Editing an antibody against Halogranum YjbR

The antibody covered a surface of YjbR made of neighbouring strands, the loops around them, the N-terminus and the side of a helix, mixing aromatic patches with charged and polar groups. The target comes from Halogranum, and this sequence may be a single domain of it.

Target: MQYFTDASAGLREAFEREVLSWPDVSVQTTFGCPSYRVADARFAVLSDQGVSLTCLPDDERRSLAATHQLRPFVADGRAVASWTTVSVTPETVDSLLPAVRQGYEAARSV

Starting Fv: VH: QVQLQESGPGLVKPSQTLSLTCSFSGFSLSTFFQEAGWIRQPSGKGLEWLAHIITKRNTFYNPSLKSRLTISKDTSKNQVSLKITSVTAADTAVYFCARKDFEIDVIDDWGQGTLVTVSS VL: DIQMTQSTSSLSASVGDRVTITCRASQDYKYDVSWYQQKPGKAVKLLIYYNSKLQSGVPSRFSGSGSGTDYTLTISSLQQEDFATYFCLQEVRNPPTFGQGTKLEIK

Folding the sequences together gives this model.
């Protein structure tokens, strides 16, 4: 079982088109999924579950909850409690980019 | 101090199944984010990634070898195991286990390797 | 699959030399490349990760750089203990792939 498959390749392409243009963003692999860091801090992970925000401040998380359904990232029946996951498609991921930017800015300031 | 120790059969006959075990000490595989895997090196050649395991159900295999490989994790024994079916002389190599730290997402600790020879 | 190519398989150098080892990716991307040192009979050792970050306990004479398709490991002043084989690795695109290795030998 893999958490990122070819089903999410389009999401990756759409997400990276904006996010890789941001200063000092680098790409890694977490749980076999594309993950994104600024400096040494992870701020996002892509999977078949959607976009997981790994460094989103609590006030931004509450704001995001007003417009999106938030879920934990689940691996082998366990939730990664600090990760906020939103299910999006390549066509809808743009609605999430402001929240992704907030997580990036938080990670960048660490 | 984290240490990884490979254990293997030394010699395996063609067409048989090669079984390898990696024992961890100084750290627990029950830690949720602990990833481990296997890499091999044929004599005088480069390194070839074989498989990684994250959870019991989350496994990754080299596509060129996928049908022959099975990786498993036994957290109660603090071990990761690899099986390679239907071996040939091409499977003769030094086999390394390694771990990948969740926080930095890189392979950072390796065992010393164990030689497996496939010969009649 | 992404191929990582270390075009030099063997390199001769003397203690005190500046040595550069290169690794080229088969496709342009924002890789985080790691560099490893291998000595016979020893566990493989991580030197550099995230292209340029030095692993704890690794001497500062080691450094890394690169972007796009081209990545380098540099040893600024070679020491006796640095004679080994050096590998690059990408694991940003599945499957993870290693360079073929560059063996650094005493001149």
């Amino acid at each position: 079982m893999q958490y990122f498959t070819d089903a999410s390749a389009g999401l990756r392409e759409a997400f990276e088109r904006e996010v890789l243009s941001w200063p000092d963003v680098s790409v890694q692999t977490t749980f076999g999924c594309p993950s994104y860091r600024v400096a040494d801090a992870r701020f996002a992970v892509l999977s078949d579950q959607g976009v997981s925000l790994t460094c989103l401040p609590d006030d931004e998380r509450r704001s995001l909850a007003a417009t999106h359904q938030l879920r934990p990232f689940v691996a082998d029946g366990r939730a990664v409690a600090s990760w906020t996951t939103v299910s999006v498609t390549p066509e809808t991921v743009d609605s999430l980019l402001p929240a992704v930017r907030q997580g990036y800015e938080a990670a960048r300031s660490v | 101090q984290v240490q990884l120790q490979e254990s293997g059969p030394g010699l395996v006959k063609p067409s048989q199944t090669l079984s390898l075990t990696c024992s961890f000490s100084g750290f627990s595989l029950s830690t949720f984010f602990q990833e481990a895997g296997w890499i091999r090196q044929p004599s005088g050649k480069g390194l070839e990634w074989l498989a990684h395991i994250i959870t019991k159900r989350n496994t990754f295999y080299n596509p060129s070898l996928k049908s022959r490989l099975t990786i498993s994790k036994d957290t109660s024994k603090n071990q990761v195991s690899l099986k390679i079916t239907s071996v040939t002389a091409a499977d003769t190599a030094v086999y390394f286990c390694a771990r990948k730290d969740f926080e930095i997402d890189v392979i950072d600790d390796w065992g010393q390797g164990t030689l497996v020879t496939v010969s009649s | 699959d992404i191929q990582m190519t270390q075009s030099t398989s063997s390199l001769s150098a003397s203690v005190g030399d500046r040595v550069t080892i290169t690794c080229r990716a088969s496709q342009d991307y924002k890789y985080d490349v790691s560099w490893y040192q291998q000595k016979p009979g020893k566990a493989v050792k991580l030197l550099i990760y995230y292209n340029s970050k030095l692993q704890s306990g690794v001497p500062s004479r080691f450094s890394g750089s690169g972007s796009g398709t081209d990545y380098t490991l540099t040893i600024s002043s070679l020491q006796q203990e640095d004679f080994a084989t050096y590998f690059c690795l990408q694991e940003v695109r599945n499957p993870p792939t290693f360079g073929q290795g560059t063996k650094l030998e005493i001149k």

All structures and effects on binding were computed by a model, and none was measured. Numbering is sequential along each chain; antibody residues are marked VH or VL, and all others belong to the target. Each round edited the incumbent, the best design so far, and was compared with it.

1. VH Ile104 to Leu and VL Tyr29 to Phe sent computed binding sharply down, leaving no reliable pose. VH Ile104, in CDR-H3, had only grazed Arg37, whereas VL Tyr29, in CDR-L1, had hydrogen-bonded to Arg12 and Glu16 and lain against Glu16, Leu20 and Val27. Losing its hydroxyl was a plausible cause, though the edits were not separated.

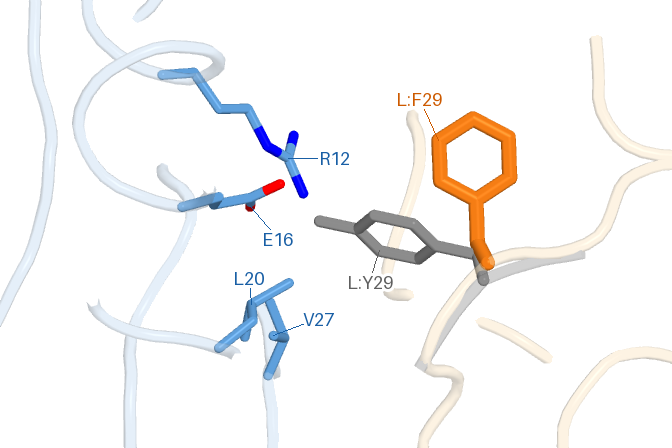
VL Tyr29 to Phe near Arg12, Glu16, Leu20 and Val27, with the old side chain gray, the new one orange and target residues blue. Here and below, any dashes link polar atoms that lie close in one sampled model; the text goes by what most predictions agree on, which may be fewer bonds.

2. With VH Lys100 to Leu and VL Arg93 to Gln, the modelled interface deteriorated severely, and the antibody could not be placed with confidence. Removing a positive charge near Arg12 might have relieved repulsion, but a leucine side chain could not replace the hydrogen bond from VH Lys100 to the Thr29 backbone.

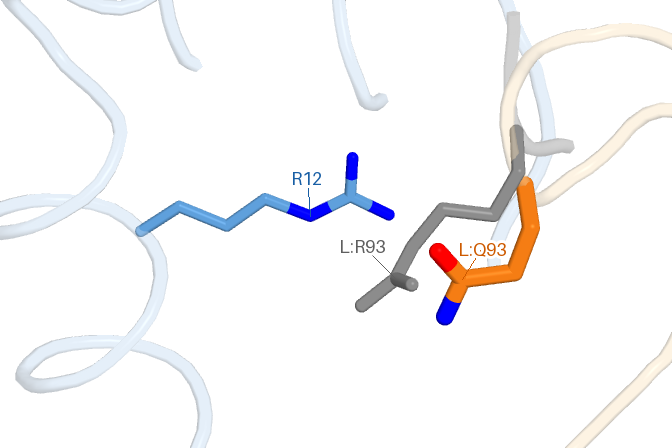
VL Arg93 to Gln beside Arg12.

3. VH Phe33 to Asn, paired with VL Tyr29 to Lys, brought a large fall in computed binding and an uncertain pose. VH Phe33, in CDR-H1, had just brushed Phe31. The lysine replaced a well-connected ring with a positive charge that Arg12 might repel, but either edit could have been responsible.

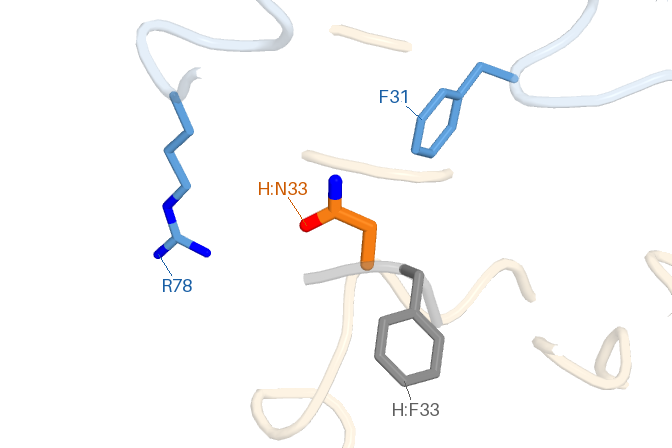
VH Phe33 to Asn, overlaid on the earlier pose, with Phe31 and Arg78.

4. After VL Pro96 to Leu, computed binding went down and no dependable pose emerged. This CDR-L3 proline had made no lasting target contact, so contacts did not explain the loss; its rigid ring may have shaped the loop.

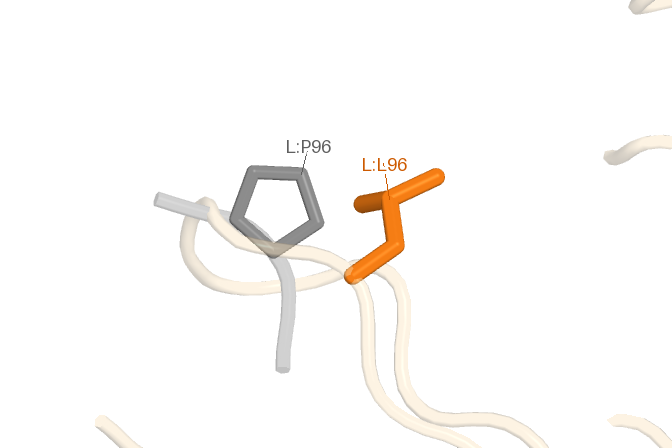
VL Pro96 to Leu, with no target residue close enough to draw.

5. VL Tyr29 to Gly made the modelled interface deteriorate greatly, with no trustworthy pose. Glycine offered neither a hydroxyl for Arg12 and Glu16 nor a ring for Leu20 and Val27. As a lone edit, it indicated that the starting design depended on this tyrosine.

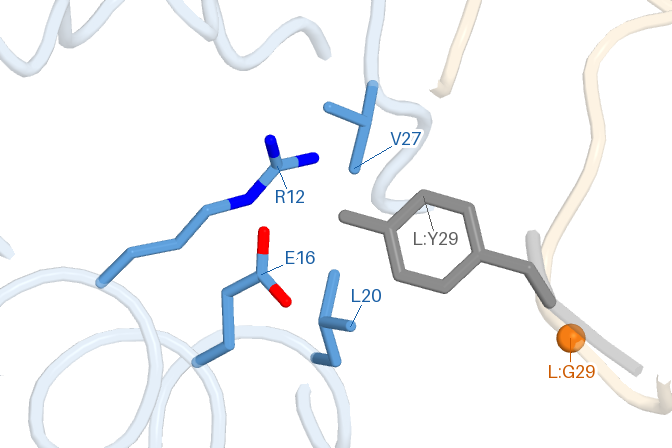
VL Tyr29 to Gly near Arg12, Glu16, Leu20 and Val27.

6. Combining VH Thr59 to Val with VL Lys53 to Val lowered computed binding and left the pose unresolved. The threonine had skimmed Met1 and Gln2, while the lysine, in CDR-L2, had formed a salt bridge with Asp40. Valine could not supply that charge, which may account for the decline.

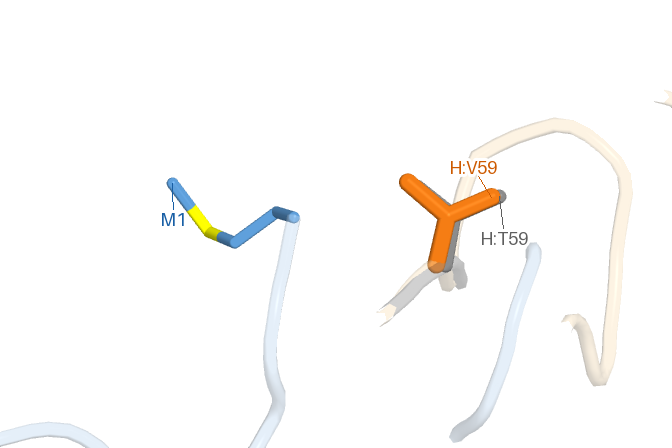
VH Thr59 to Val near Met1.

7. VH Ile54 to Val improved the modelled interface and gave a new incumbent. Both side chains rested against Phe31 from CDR-H2. Elsewhere, VH Arg57 reached Asp76, the VL Val92 backbone hydrogen-bonded to Arg12, and VL Asn94 bonded to the Gly32 backbone, while VL Tyr29 lost its packing on Val27 and VL Tyr50 on Arg37. Trimming a methyl group perhaps let the antibody settle differently.

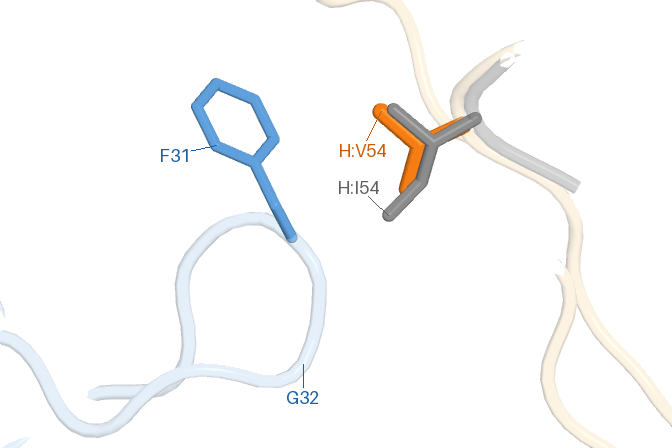
VH Ile54 to Val beside Phe31 and Gly32.

8. Computed binding went down with VH Phe102 to Asn and VL Asp32 to Glu. The CDR-H3 phenylalanine had packed against Phe31, but the small, polar asparagine merely brushed Arg42. The glutamate leaned on Ser26 in place of the aspartate's hydrogen bond to Gln28. VH Phe33 gained contact with Trp83, evidently without compensating.

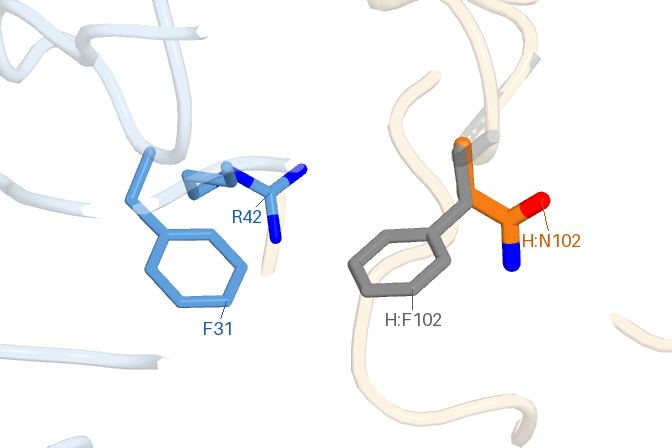
VH Phe102 to Asn near Phe31 and Arg42.

9. VH Glu35 to Ile together with VL Lys53 to Arg caused a steep drop in computed binding, and no convincing pose remained. Arginine preserved a charge suited to Asp40, whereas isoleucine's side chain could not hydrogen-bond to the Phe31 backbone as the glutamate had. That made the VH edit the likelier cause.

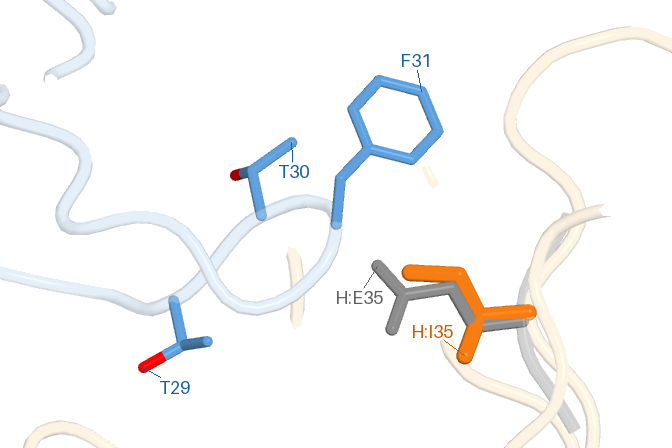
VH Glu35 to Ile near Thr29, Thr30 and Phe31.

10. VH Phe33 to Ile with VL Asp32 to Glu left computed binding about level, and the incumbent stayed. Isoleucine kept the contact with Phe31 but not Val80. Glutamate hydrogen-bonded to Ser26 instead of Gln28 and packed against both. Its tolerance here suggested that losing VH Phe102 had driven the decline in round 8.

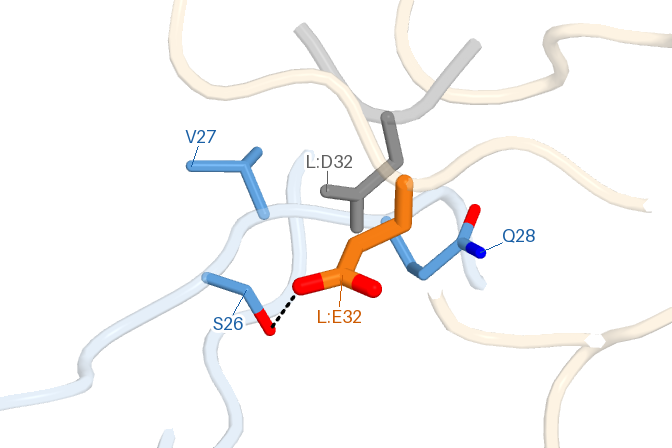
VL Asp32 to Glu beside Ser26, Val27 and Gln28.

11. With VL Tyr29 to Gln, the modelled interface deteriorated. The tyrosine had hydrogen-bonded to Arg12 and Glu16; glutamine, although polar, held no stable contact, and VL Asp32 lost its bond to Gln28. The site seemed to need the reach and rigidity of the ring as well as a polar tip.

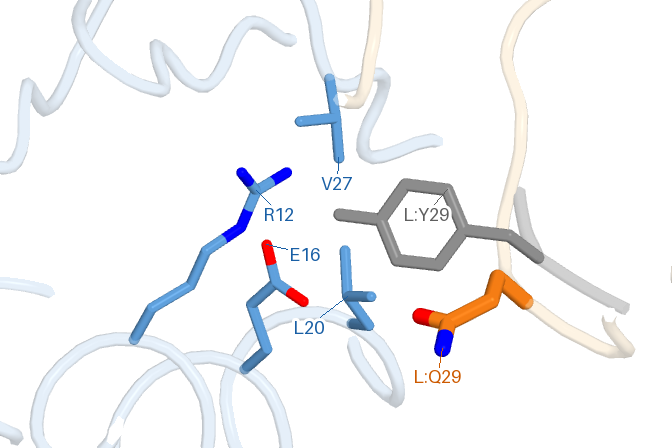
VL Tyr29 to Gln near Arg12, Glu16, Leu20 and Val27.

12. VH Glu35 to Asp and VH Lys100 to Phe drove computed binding far down, without a credible pose. The original side chains had hydrogen-bonded to the backbones of Phe31 and Thr29, respectively. Aspartate may have been too short, and phenylalanine had no polar group to offer.

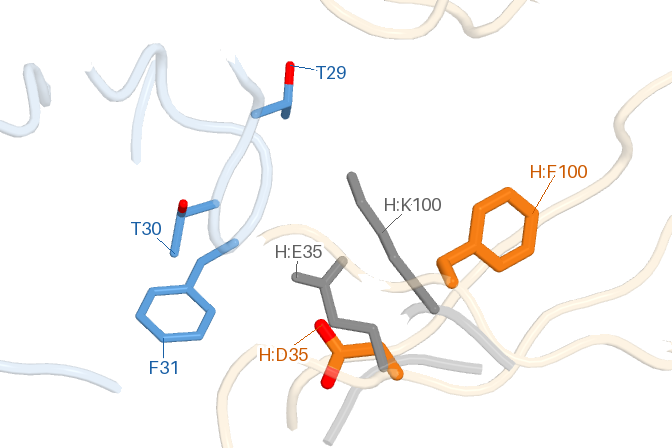
VH Glu35 to Asp and VH Lys100 to Phe, overlaid on the earlier pose, with Thr29, Thr30 and Phe31.

13. VH Phe33 to Tyr and VH Phe60 to Tyr raised computed binding, and both were carried forward. VH Tyr33 stayed against Phe31 but left Val80. VH Tyr60, in CDR-H2, retained the packing on Gln2, Phe31 and Gly32 and added hydrogen bonds to the Tyr3 and Phe31 backbones. These may have outweighed a lost salt bridge between VH Arg57 and Asp76, though neither edit was tried alone.

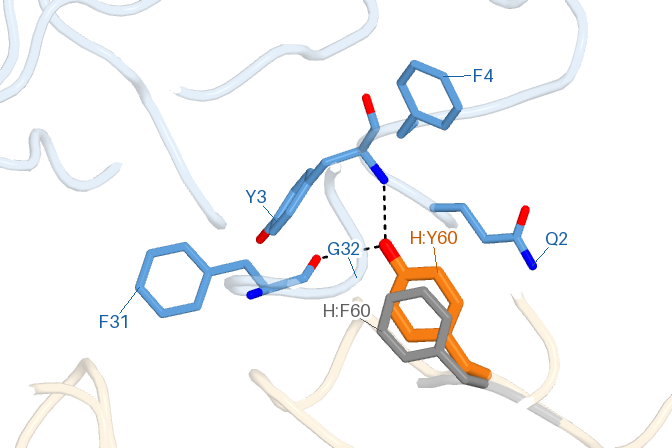
VH Phe60 to Tyr among Gln2, Tyr3, Phe4, Phe31 and Gly32.

14. VL Lys30 to Ala made computed binding plunge and left the placement in doubt. This CDR-L1 lysine had lain along Leu20 and hydrogen-bonded to the Leu20 and Val25 backbones. Alanine probably lacked both the length and the amino group needed to anchor that edge.

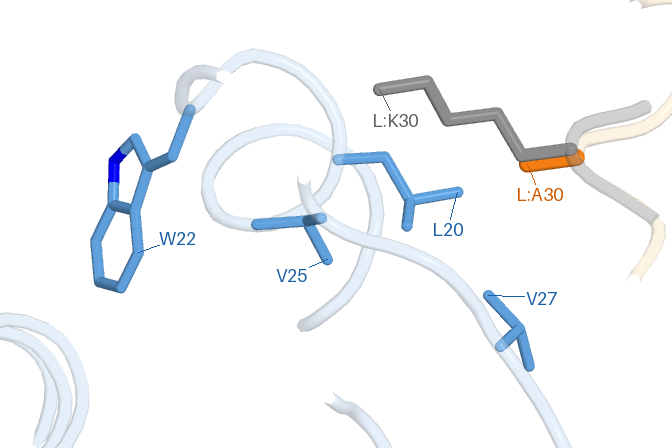
VL Lys30 to Ala, overlaid on the earlier pose, with Leu20, Trp22, Val25 and Val27.

15. The modelled interface deteriorated with VH Tyr33 to Ile and VH Asp105 to Glu. Isoleucine still touched Phe31. The CDR-H3 glutamate kept the salt bridges to Arg37 and Arg42, but hydrogen-bonded to Ser35 instead of Thr30 and no longer packed on Thr29. The longer acid may have fitted less well, although the lost tyrosine could also have mattered.

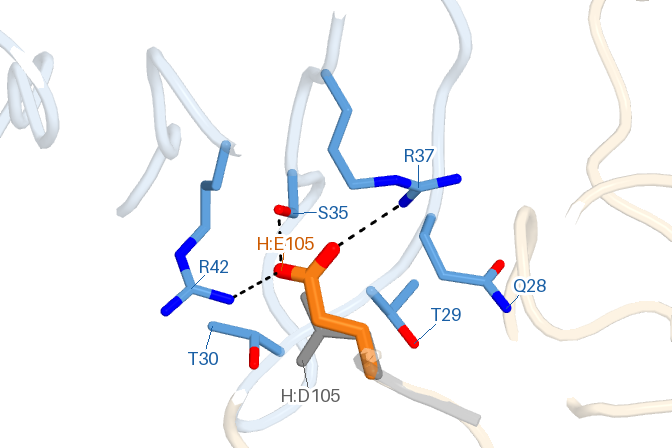
VH Asp105 to Glu among Gln28, Thr29, Thr30, Ser35, Arg37 and Arg42.

16. VH Asp101 to Ser with VL Pro95 to Arg sent computed binding sharply up, producing a new incumbent. Neither position held a steady target contact before or after, so the effect was probably indirect, through the CDR3 loops' shape or charge. New hydrogen bonds joined the VH Ile104 backbone to Gln28, the VL Lys30 backbone to that of Val27, and VL Tyr31 to Arg12. Meanwhile, VH Tyr60 lost its Tyr3 bond and Phe31 packing, and VH Glu103 its bond to Arg37.

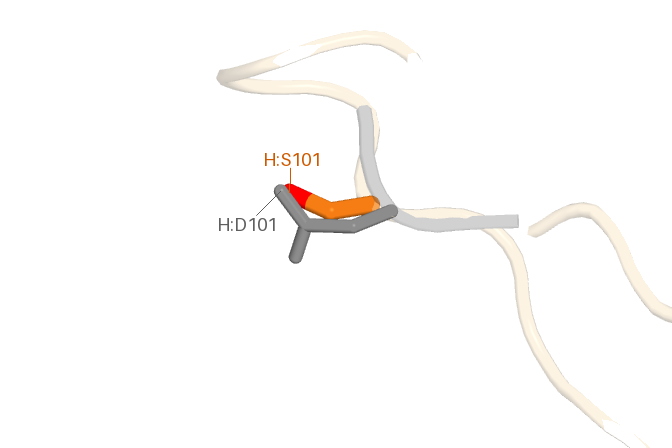
VH Asp101 to Ser, with no target residue close enough to draw.

17. On making VH Tyr60 to Phe and VL Asp32 to Pro, computed binding went down. Phenylalanine lost the hydrogen bond to the Phe31 backbone. The aspartate had bonded to Ser26, paired backbone to backbone with Val27 and formed a salt bridge with Arg37; proline, lacking both charge and a backbone NH, only rested against Gln28.

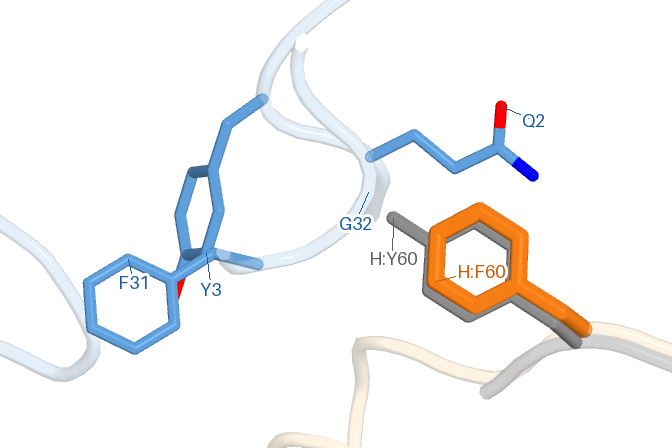
VH Tyr60 to Phe near Gln2, Tyr3, Phe31 and Gly32.

18. VH Tyr60 to Phe alone left the modelled interface essentially unchanged, and the incumbent was kept. The ring still packed on Gln2 and Gly32, so the hydrogen bond to Phe31 appeared dispensable in this background. That pointed to VL Pro32 as the cause of the decline in round 17.

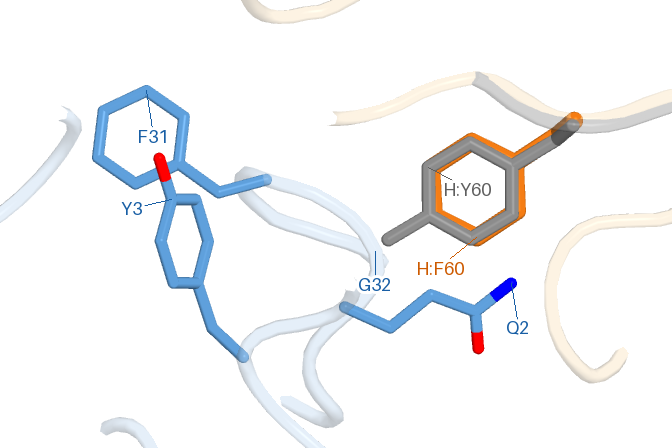
VH Tyr60 to Phe with Gln2, Tyr3, Phe31 and Gly32.

The best design overall came from round 16 and carried VH Phe33 to Tyr, Ile54 to Val, Phe60 to Tyr and Asp101 to Ser, plus VL Pro95 to Arg. Its interface was confidently modelled, with computed binding far above the start.

Final Fv: VH: QVQLQESGPGLVKPSQTLSLTCSFSGFSLSTFYQEAGWIRQPSGKGLEWLAHIVTKRNTYYNPSLKSRLTISKDTSKNQVSLKITSVTAADTAVYFCARKSFEIDVIDDWGQGTLVTVSS VL: DIQMTQSTSSLSASVGDRVTITCRASQDYKYDVSWYQQKPGKAVKLLIYYNSKLQSGVPSRFSGSGSGTDYTLTISSLQQEDFATYFCLQEVRNRPTFGQGTKLEIK

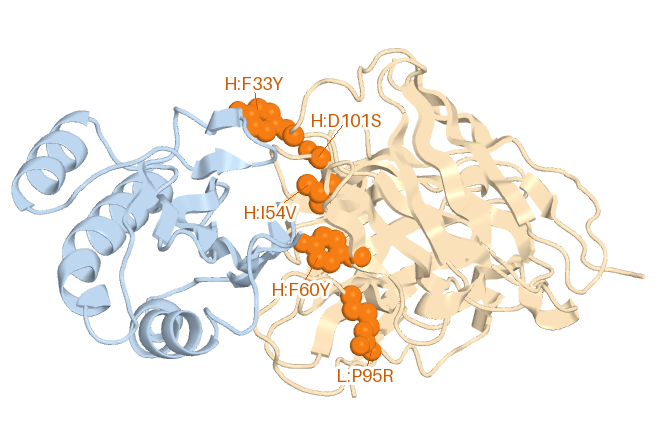
The final complex, with the target pale blue, the antibody pale orange and side chains that differ from the start as orange spheres.

The predictions favored a hydrophobic cradle for Phe31 and its neighbours: aromatic rings at VH 60 and 102, a compact valine at VH 54, and a ring at VH 33, where isoleucine was tolerated in one pairing. They also favored keeping polar partners along the stretch from Ser26 to Phe31, namely VH Glu35, Lys100 and Asp105 and an acid at VL 32, with VH Asp105 facing Arg42 and VL Lys53 facing Asp40. Much of that evidence came from paired edits.

Single edits supported keeping VL Lys30, VL Pro96 and VL Tyr29, although the tyrosine was not among the final contacts. The changes to avoid, by these predictions, were shrinking those CDR-L1 side chains, replacing polar anchors with hydrocarbons and putting proline at VL 32. Outside the contact surface, the model preferred VH Ser101 together with VL Arg95, probably for how they positioned the residues that met the target.